The target was Bromodomain-containing factor 2 of Saccharomyces cerevisiae, represented here by a bromodomain. The site was largely helical and rich in lysine and arginine, and the binder was an antibody Fv.

Target sequence: EAEELPPHQSKYLLSSIKATKRLKDARPFLKPVDPIALNIPHYFNYVQTPMDLSLIETKLQGNVYHSVEQVTSDFKTMVDNCLNFNGPESSISSMAKRIQKYFEKKLSAM

Starting binder: VH: QITLKESGPTLVKPTQTLTLTCTFSGFSLSTFAFEASWIRQPPGKALEWLASIYANDEKGYNPSLKSRLTVTKDTSKNQVVLTMTNMDPVDTATYYCARIYERGTDYWGQGTLVTVSS VL: DIQMTQSPSSLSTSVGDRVTITCRASQDIDNYLAWYQQKPGKAPKLLIYDASILQSGVASRFSGSGSGTDFTFTISSLQPEDVATYFCQQTFSFPLTFGQGTKLEIK

Predicted starting complex, target first:
């Protein structure tokens, strides 16, 4: 017995994720990390819960979130995975932080 | 410490394919977290973005030129390569490679002037 | 595509004057805007990123402000070495686009 997000919140969050995906800085986060294709076989030693924007979008479309906080938690997981694997000062981690700020700004207007 | 250098032909004929190479020094392209871009500037005109490539091999192309552009990287040679087909005199420009780092430091090559003429 | 419109296209003023250049985006780009200086025969040099943050090693007379669609670049007191063309660039989304430039000269 799981409550769904109110439809207006779900629609707004989905729109906000789609807007975030259009950012230049979102490019590395559009699809799941593929460690084999990227030749980073140690990736899952650092990342226990993979997350990306396509998964968040799919979960919103599938009505699996029960709160706004669950969405922001997944977004934070995606960003933290990047910081943990690449280091907080890397250029890709800077991109992650920028899309997080953008998404948070969208949320504050909800 | 990081430098980028464009290399390739300076004169091409119309309809030919241009291949430009950007060689990085002081930074390895095998590093997971980088971005490189190709940008051109016709004489006396505005800069125009052509393409970008990321460490994860994601790519972005200027949609007005996408059918003519290919960007690739060769980590063993520490190079990023731009290919542009069907060159025309309007494509005469200085071509730059750049590694744009949004929070601190950008790196630009010197640029190479490519002239397209019979 | 996001169009960037700079004003003015050229500007001639005196050493010590305050210079103001504006850049307007065709849609909201938040603070994803950079300002560049370009001298003849040289690659552009980044001066300001995220609309208002000064690049390391850039003189404090340069500043930027704005968010959303309207952005301003200011030189507080023009120096002879500031003669150049200045460009804005949006870094919000692909395709990356530049303003047409402002050519700055000294009277």
């Amino acid at each position: 017995e799981a409550e769904e997000l109110p439809p207006h919140q779900s629609k707004y969050l989905l729109s906000s994720i789609k807007a975030t995906k259009r950012l230049k800085d979102a490019r590395p986060f559009l699809k799941p990390v593929d460690p084999i294709a990227l030749n980073i076989p140690h990736y899952f030693n650092y990342v226990q819960t993979p997350m990306d924007l396509s998964l968040i979008e799919t979960k919103l479309q599938g009505n699996v979130y029960h709160s706004v906080e669950q969405v922001t938690s997944d977004f934070k997981t995606m960003v933290d995975n990047c910081l943990n694997f690449n280091g907080p000062e890397s250029s890709i981690s800077s991109m992650a932080k920028r899309i997080q700020k953008y998404f948070e700004k969208k949320l504050s207007a909800m | 410490q990081i430098t980028l250098k464009e290399s390739g032909p300076t004169l091409v004929k119309p309809t030919q394919t241009l291949t430009l190479t950007c060689t990085f020094s002081g930074f390895s392209l095998s590093t997971f977290a980088f971005e490189a871009s190709w940008i051109r500037q016709p004489p006396g005109k505005a800069l125009e973005w052509l393409a970008s490539i990321y460490a994860n091999d994601e790519k972005g192309y200027n949609p007005s030129l996408k059918s003519r552009l290919t960007v690739t990287k060769d980590t063993s040679k520490n190079q990023v390569v731009l290919t542009m087909t069907n060159m025309d005199p309007v494509d005469t420009a200085t071509y730059y490679c750049a590694r744009i780092y949004e929070r601190g430091t950008d790196y630009w090559g010197q640029g190479t002037l490519v002239t397209v003429s019979s | 595509d996001i169009q960037m419109t700079q004003s003015p296209s050229s500007l001639s003023t005196s050493v010590g004057d305050r210079v103001t250049i504006t850049c307007r985006a065709s849609q909201d780009i938040d603070n994803y805007l950079a300002w560049y200086q370009q001298k003849p025969g040289k690659a552009p040099k980044l001066l300001i990123y995220d609309a208002s943050i000064l690049q390391s090693g850039v003189a404090s007379r340069f500043s930027g402000s704005g968010s959303g669609t309207d952005f301003t670049f200011t030189i507080s007191s023009l120096q002879p070495e500031d003669v150049a063309t200045y460009f804005c660039q949006q870094t919000f989304s692909f395709p990356l686009t530049f303003g047409q430039g402002t050519k700055l000269e000294i009277k």

Nothing was measured; all structures and effects on binding were computed. Below, H: and L: mark the binder's heavy and light chains, target residues carry no prefix, and numbering is sequential along each chain.

Round 1 made the replacements H:T31N, H:F32P and L:T91L. H:T31 had no steady contact, H:F32 lay against L38, F85, N86 and I92, and L:T91 grazed K24. The variant showed a predicted gain in affinity over the start and became the running best. H:N31 made no steady contact either, the proline kept only I92, and the leucine packed against K24, while H:E58 gained a salt bridge to R27. Better enclosure of K24 may have helped, although no replacement was tested alone.

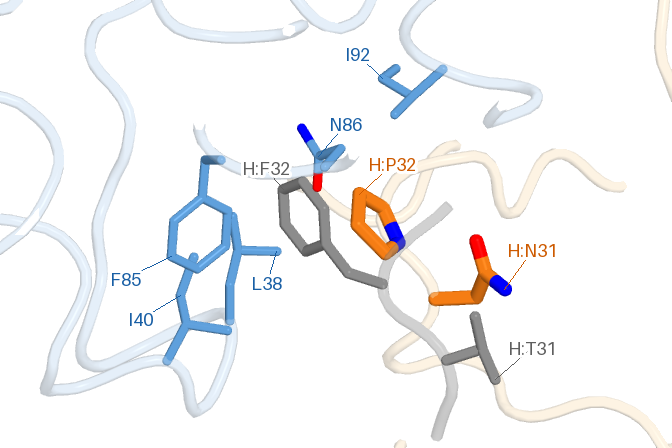
H:F32P and H:T31N near L38, F85, N86 and I92, with old side chains gray, new ones orange and target residues blue. The close-ups each come from a single predicted structure, whose polar contacts are dashed; some don't hold up in repeat predictions, and the text doesn't count them.

Round 2 tried H:E58S, replacing a glutamate that touched L30 and formed salt bridges with R27 and K31. The model indicated impaired binding. Serine hydrogen-bonded to the R27 backbone, but both bridges disappeared, as did nearby packing against S91 and I92. A negative charge probably suited this basic patch.

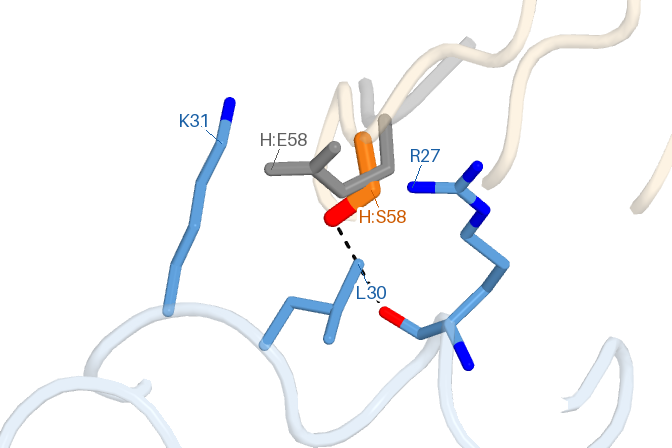
H:E58S beside R27, L30 and K31.

Round 3 combined H:E35V, H:R103S and L:F92L. H:E35 formed a salt bridge with K24, H:R103 rested against the like-charged R98, and L:F92 contacted L23 and Y102 while its backbone hydrogen-bonded to that of K24. The modelled association deteriorated sharply, and the binder could not be placed reliably. Losing the charge partner of K24 was a plausible but unisolated cause.

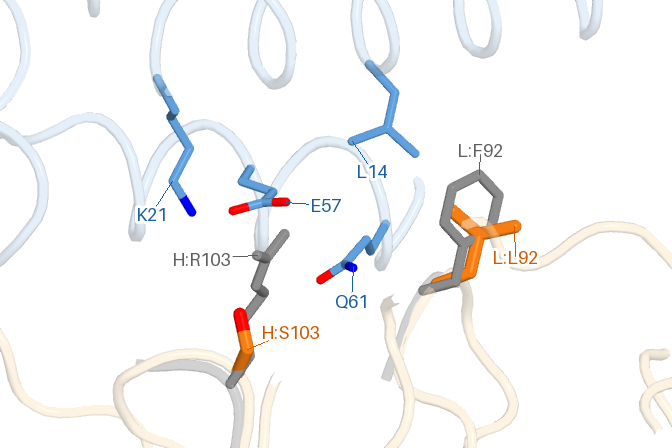
L:F92L and H:R103S with L14, K21, E57 and Q61, the old binder overlaid on the new pose.

Round 4 introduced H:N31D, H:R103P and L:D30S. Of the old residues, only H:R103 had a steady partner, R98. These replacements greatly lowered predicted affinity and left no dependable pose. Proline may have distorted the third heavy-chain loop, but the other two replacements could have contributed.

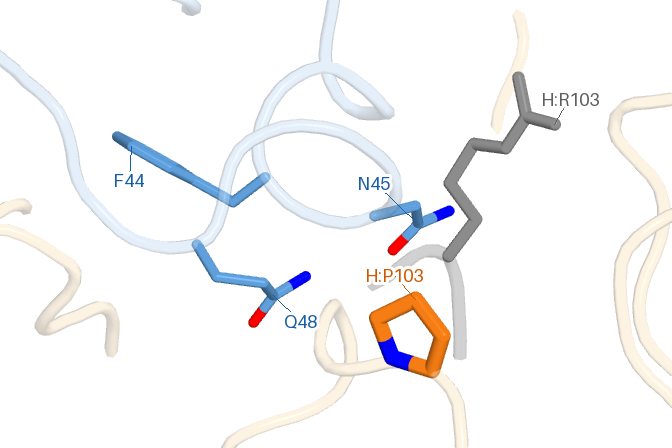
H:R103P with F44, N45 and Q48, the old binder overlaid on the new pose.

Round 5 paired H:E58S with H:R103S, removing the partner of R27 and K31 and the arginine beside R98. Computed affinity held steady, and the running best stood. The binder sat differently, however, with H:S58 brushing L23 and H:S103 brushing S15 and K18, so the tie said little about the original interface.

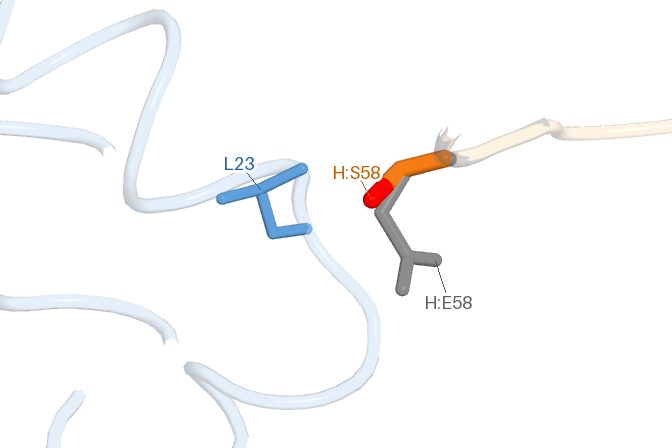
H:E58S near L23, the old binder overlaid on the new pose.

Round 6 tested H:Y54Q and H:R103W. The tyrosine hydrogen-bonded to the K24 backbone and lay against R27 and P28, while the arginine adjoined R98. So edited, the binder was expected to bind far less strongly. No trustworthy pose emerged; lost tyrosine packing or the bulk of tryptophan might have been responsible.

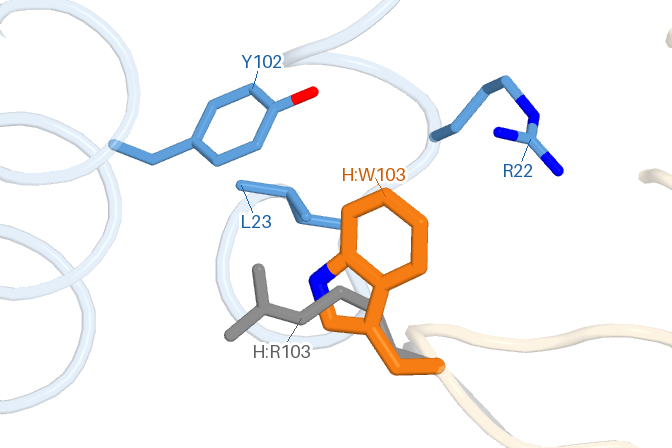
H:R103W with R22, L23 and Y102, the old binder overlaid on the new pose.

Round 7 made H:A33G, removing the methyl group of a residue packed against S91 and I92. The variant showed a computed gain in affinity and became the running best. Glycine only grazed those residues, and two polar contacts with R27 were lost elsewhere. The contacts did not explain the gain, though extra room or backbone freedom might have.

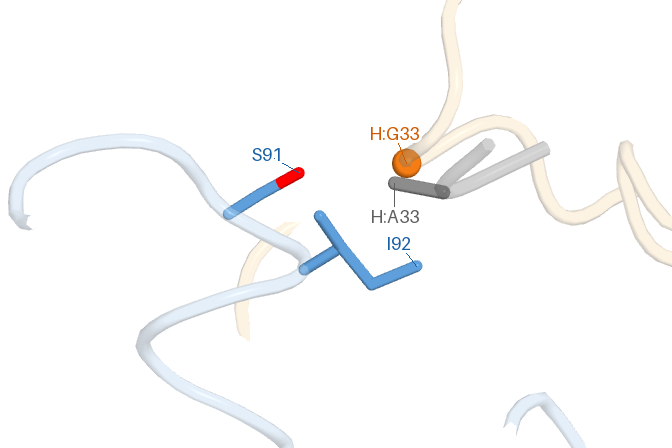
H:A33G beside S91 and I92.

Round 8 combined H:I100S, at a residue just touching K24, with L:F92L, at the ring contacting L23 and Y102. The model indicated essentially unaltered binding, and neither was retained. Serine still grazed K24, while leucine lost Y102 but kept L23 and the backbone bond to K24. New hydrogen bonds from H:N56 to R27 and H:E102 to R98 may have compensated.

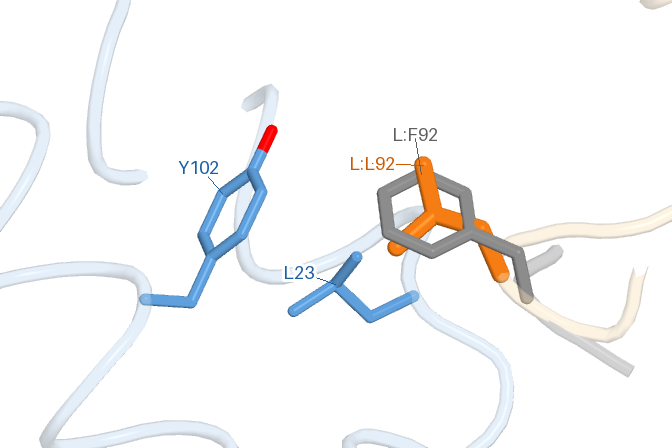
L:F92L beside L23 and Y102.

Round 9 tried H:P32T, H:A55S and L:F92K. The proline rested on I92, the alanine brushed L38, and the phenylalanine met L23, K24 and Y102. The predicted association deteriorated severely, with no reliable pose to interpret. A loosened loop or an added positive charge near this basic surface could have been the cause.

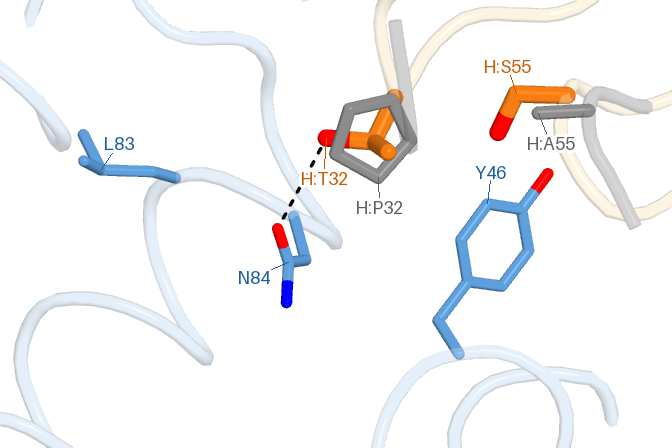
H:P32T and H:A55S with Y46, L83 and N84, the old binder overlaid on the new pose.

Round 10 introduced H:E102R, H:R103Q and L:F92E. H:E102 lightly touched S91, S94 and R98, H:R103 adjoined R98, and L:F92 covered L23 and Y102. The replacements kept predicted affinity about level and were not adopted. H:R102 found no steady partner, H:Q103 hydrogen-bonded to D25 and lay against R98, and L:E92 kept L23 and the K24 backbone bond. Relief of repulsion at R98 perhaps offset the loss of Y102.

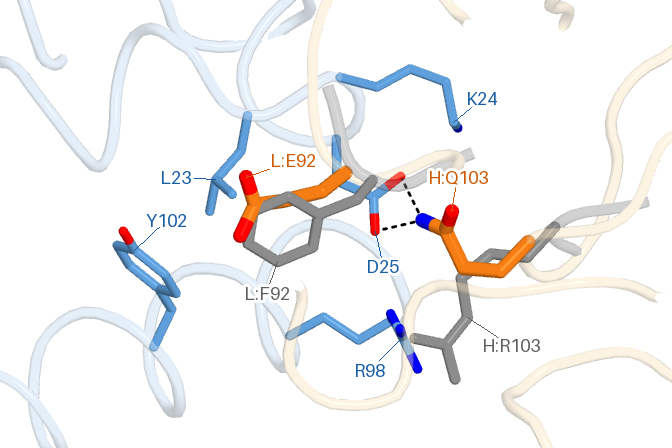
L:F92E and H:R103Q among L23, K24, D25, R98 and Y102.

Round 11 tested H:R103G alone, removing both the charge and the packing beside R98. Modelled affinity declined steeply, and the binder's placement became uncertain. Removing the like charge was evidently insufficient, possibly because glycine left this loop too flexible in its existing sequence context.

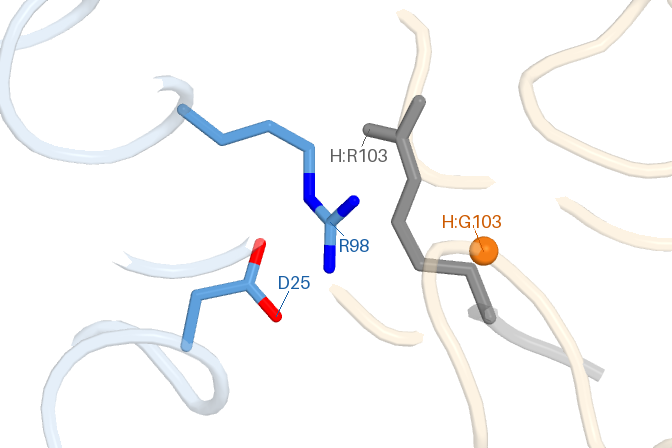
H:R103G near D25 and R98.

Round 12 combined H:G33I, L:F92Y and L:L96Y. The glycine skimmed S91 and I92, the phenylalanine lay on L23 and Y102, and the leucine flanked K24. This binder was expected to bind much less strongly, and it had no credible pose. All three side chains had grown, so crowding was a reasonable guess.

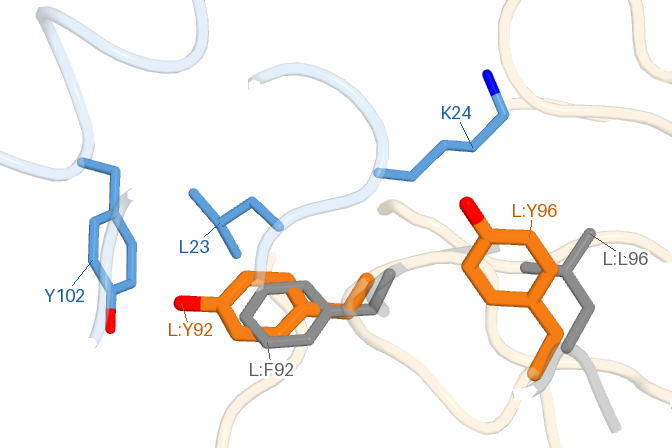
L:F92Y and L:L96Y near L23, K24 and Y102.

Round 13 made L:F92D, exchanging the ring against L23 and Y102 for a short acid. The variant showed a predicted loss in affinity. Aspartate preserved the backbone bond to K24 but packed against neither residue. Leucine and glutamate had both reached L23 in variants that tied, suggesting that this contact mattered, although those variants carried other replacements.

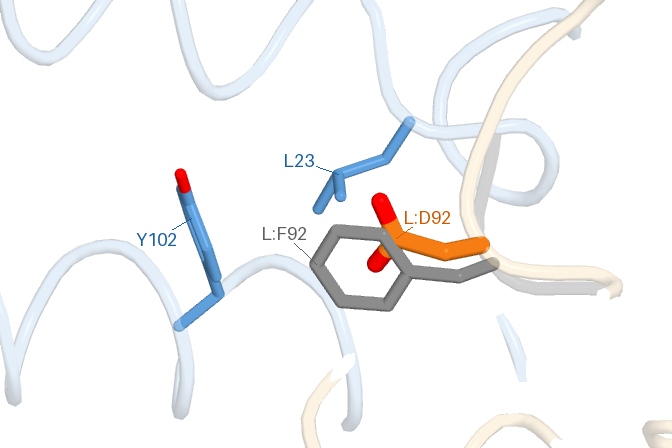
L:F92D beside L23 and Y102.

Round 14 paired H:I100S with H:R103G, altering a light contact with K24 and the arginine against R98. The model indicated improved binding, and the pair entered the running best. Serine grazed K24 and glycine grazed R98, while L:D50 gained a salt bridge to R98 and the H:K59 backbone bonded to R27. Removing the arginine probably freed R98 for an acidic partner. Since H:R103G alone had fared poorly, the benefit appeared to require H:S100, perhaps through loop shape.

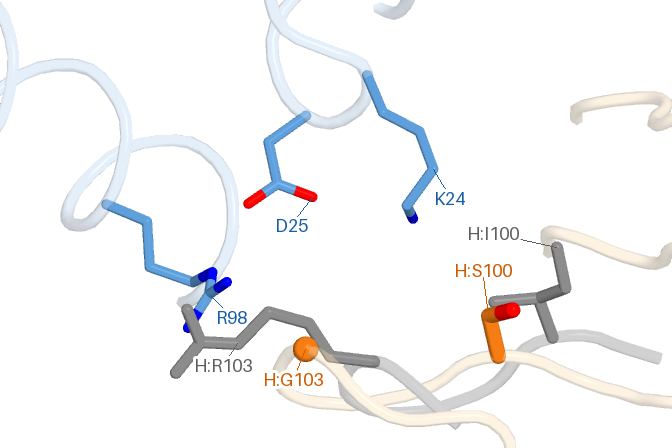
H:R103G and H:I100S near K24, D25 and R98.

Round 15 tried H:A55S at an alanine in slight contact with L38. The computed association deteriorated. Serine had no steady partner and H:E58 lost its packing against R27, although contacts with S91, S94 and R98 appeared elsewhere. These mixed shifts offered no clear explanation.

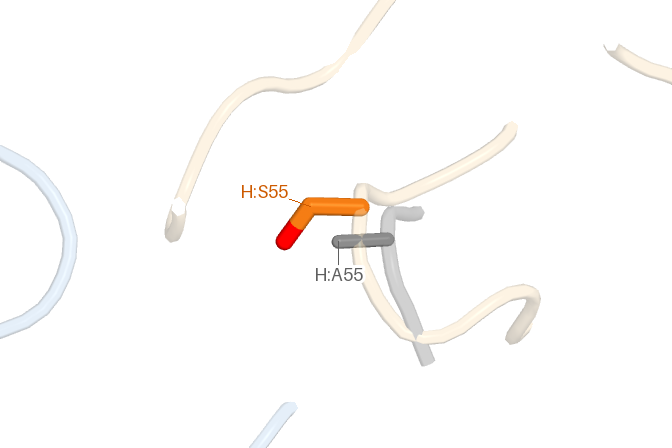
H:A55S, with no target residue close enough to be drawn.

Round 16 introduced H:G33V where glycine lightly touched S91, I92 and M95. The replacement lowered predicted affinity. Valine packed against S91 and I92, and the light chain gained contacts, but packing was lost between H:P32 and I92, H:E35 and K24, and H:Y54 and P28. A side chain here probably displaced its neighbors, consistent with glycine outranking alanine.

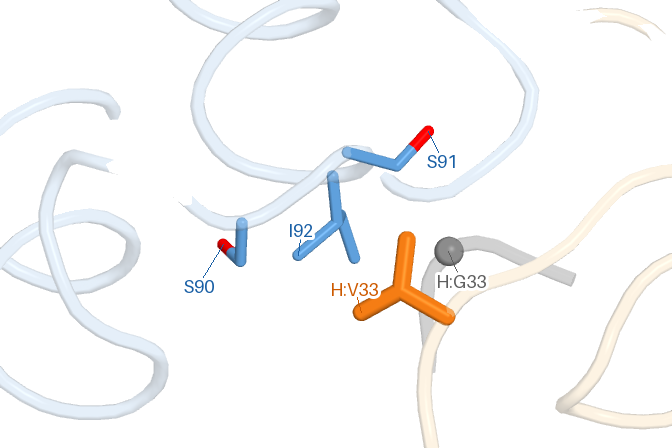
H:G33V beside S90, S91 and I92.

Round 17 tested L:D30E, lengthening an acid that formed a salt bridge with K105. Predicted affinity held steady, and aspartate stayed. Glutamate kept the bridge and added packing against Y102 and K105, so either length seemed adequate.

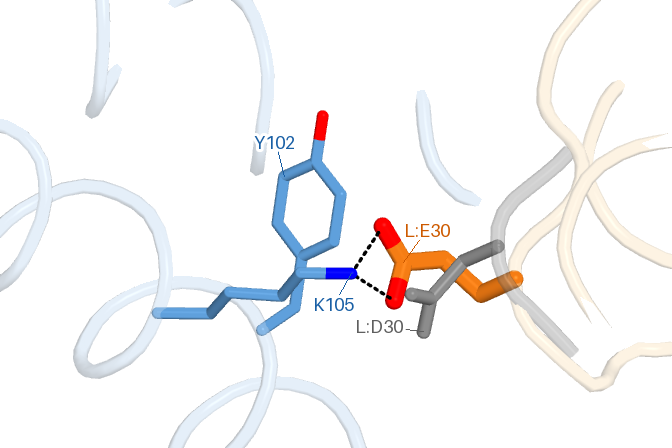
L:D30E beside Y102 and K105.

Round 18 made H:E102H, replacing a glutamate hydrogen-bonded to S94. The edited binder was expected to bind about as strongly and was not carried forward. Histidine contacted S91, M95 and R98, with hydrogen bonds to the S91 backbone and from its own backbone to R98, while H:Y101 lost S91. One set of contacts apparently substituted for another.

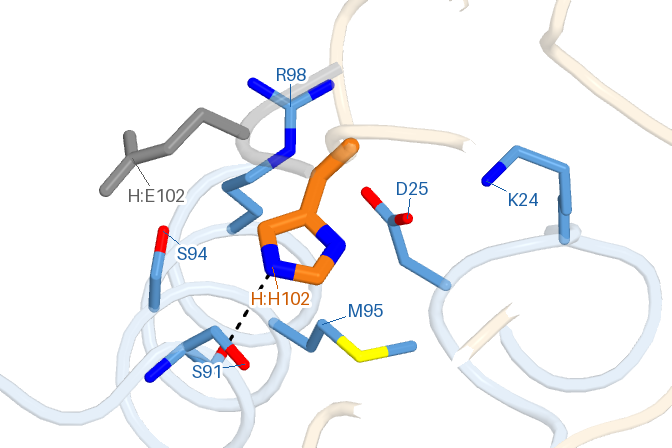
H:E102H among S91, S94, M95 and R98.

The best design overall came from round 14 and carried H:T31N, H:F32P, H:A33G, H:I100S, H:R103G and L:T91L. Its predicted binding was far better than that of the start, and its interface was modelled with moderate confidence.

Final binder: VH: QITLKESGPTLVKPTQTLTLTCTFSGFSLSNPGFEASWIRQPPGKALEWLASIYANDEKGYNPSLKSRLTVTKDTSKNQVVLTMTNMDPVDTATYYCARSYEGGTDYWGQGTLVTVSS VL: DIQMTQSPSSLSTSVGDRVTITCRASQDIDNYLAWYQQKPGKAPKLLIYDASILQSGVASRFSGSGSGTDFTFTISSLQPEDVATYFCQQLFSFPLTFGQGTKLEIK

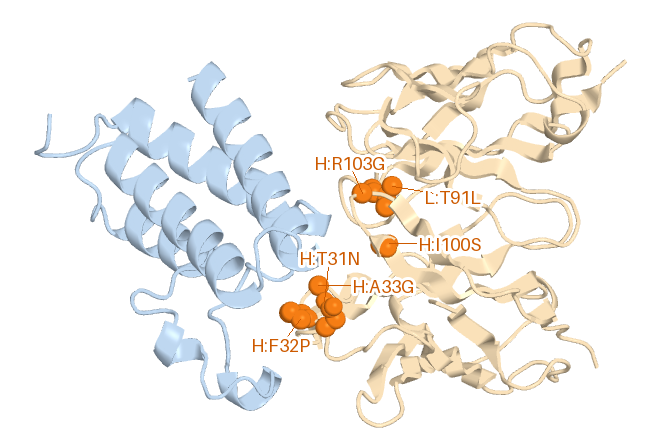
The final complex, with the target pale blue, the binder pale orange and side chains differing from the start as orange spheres.

Taken together, the predictions favored a binder that surrounded K24, with an acid at H:35, nonpolar side chains at L:91, L:94 and L:96, and hydrogen bonds to its backbone from H:Y54 and L:F92. Several of these roles rested on modelled contacts rather than single replacements. Further acids met the other basic residues: H:E58 for R27 and K31, L:D50 for R98, and aspartate or glutamate at L:30 for K105.

The predictions also favored a side chain at L:92 long enough to reach L23, alanine over serine at H:55, and glycine at H:33, while H:102 accepted glutamate or histidine. They argued against bulk at H:33, a short acid at L:92, removing the H:58 charge on its own, and glycine at H:103 without the accompanying serine at H:100.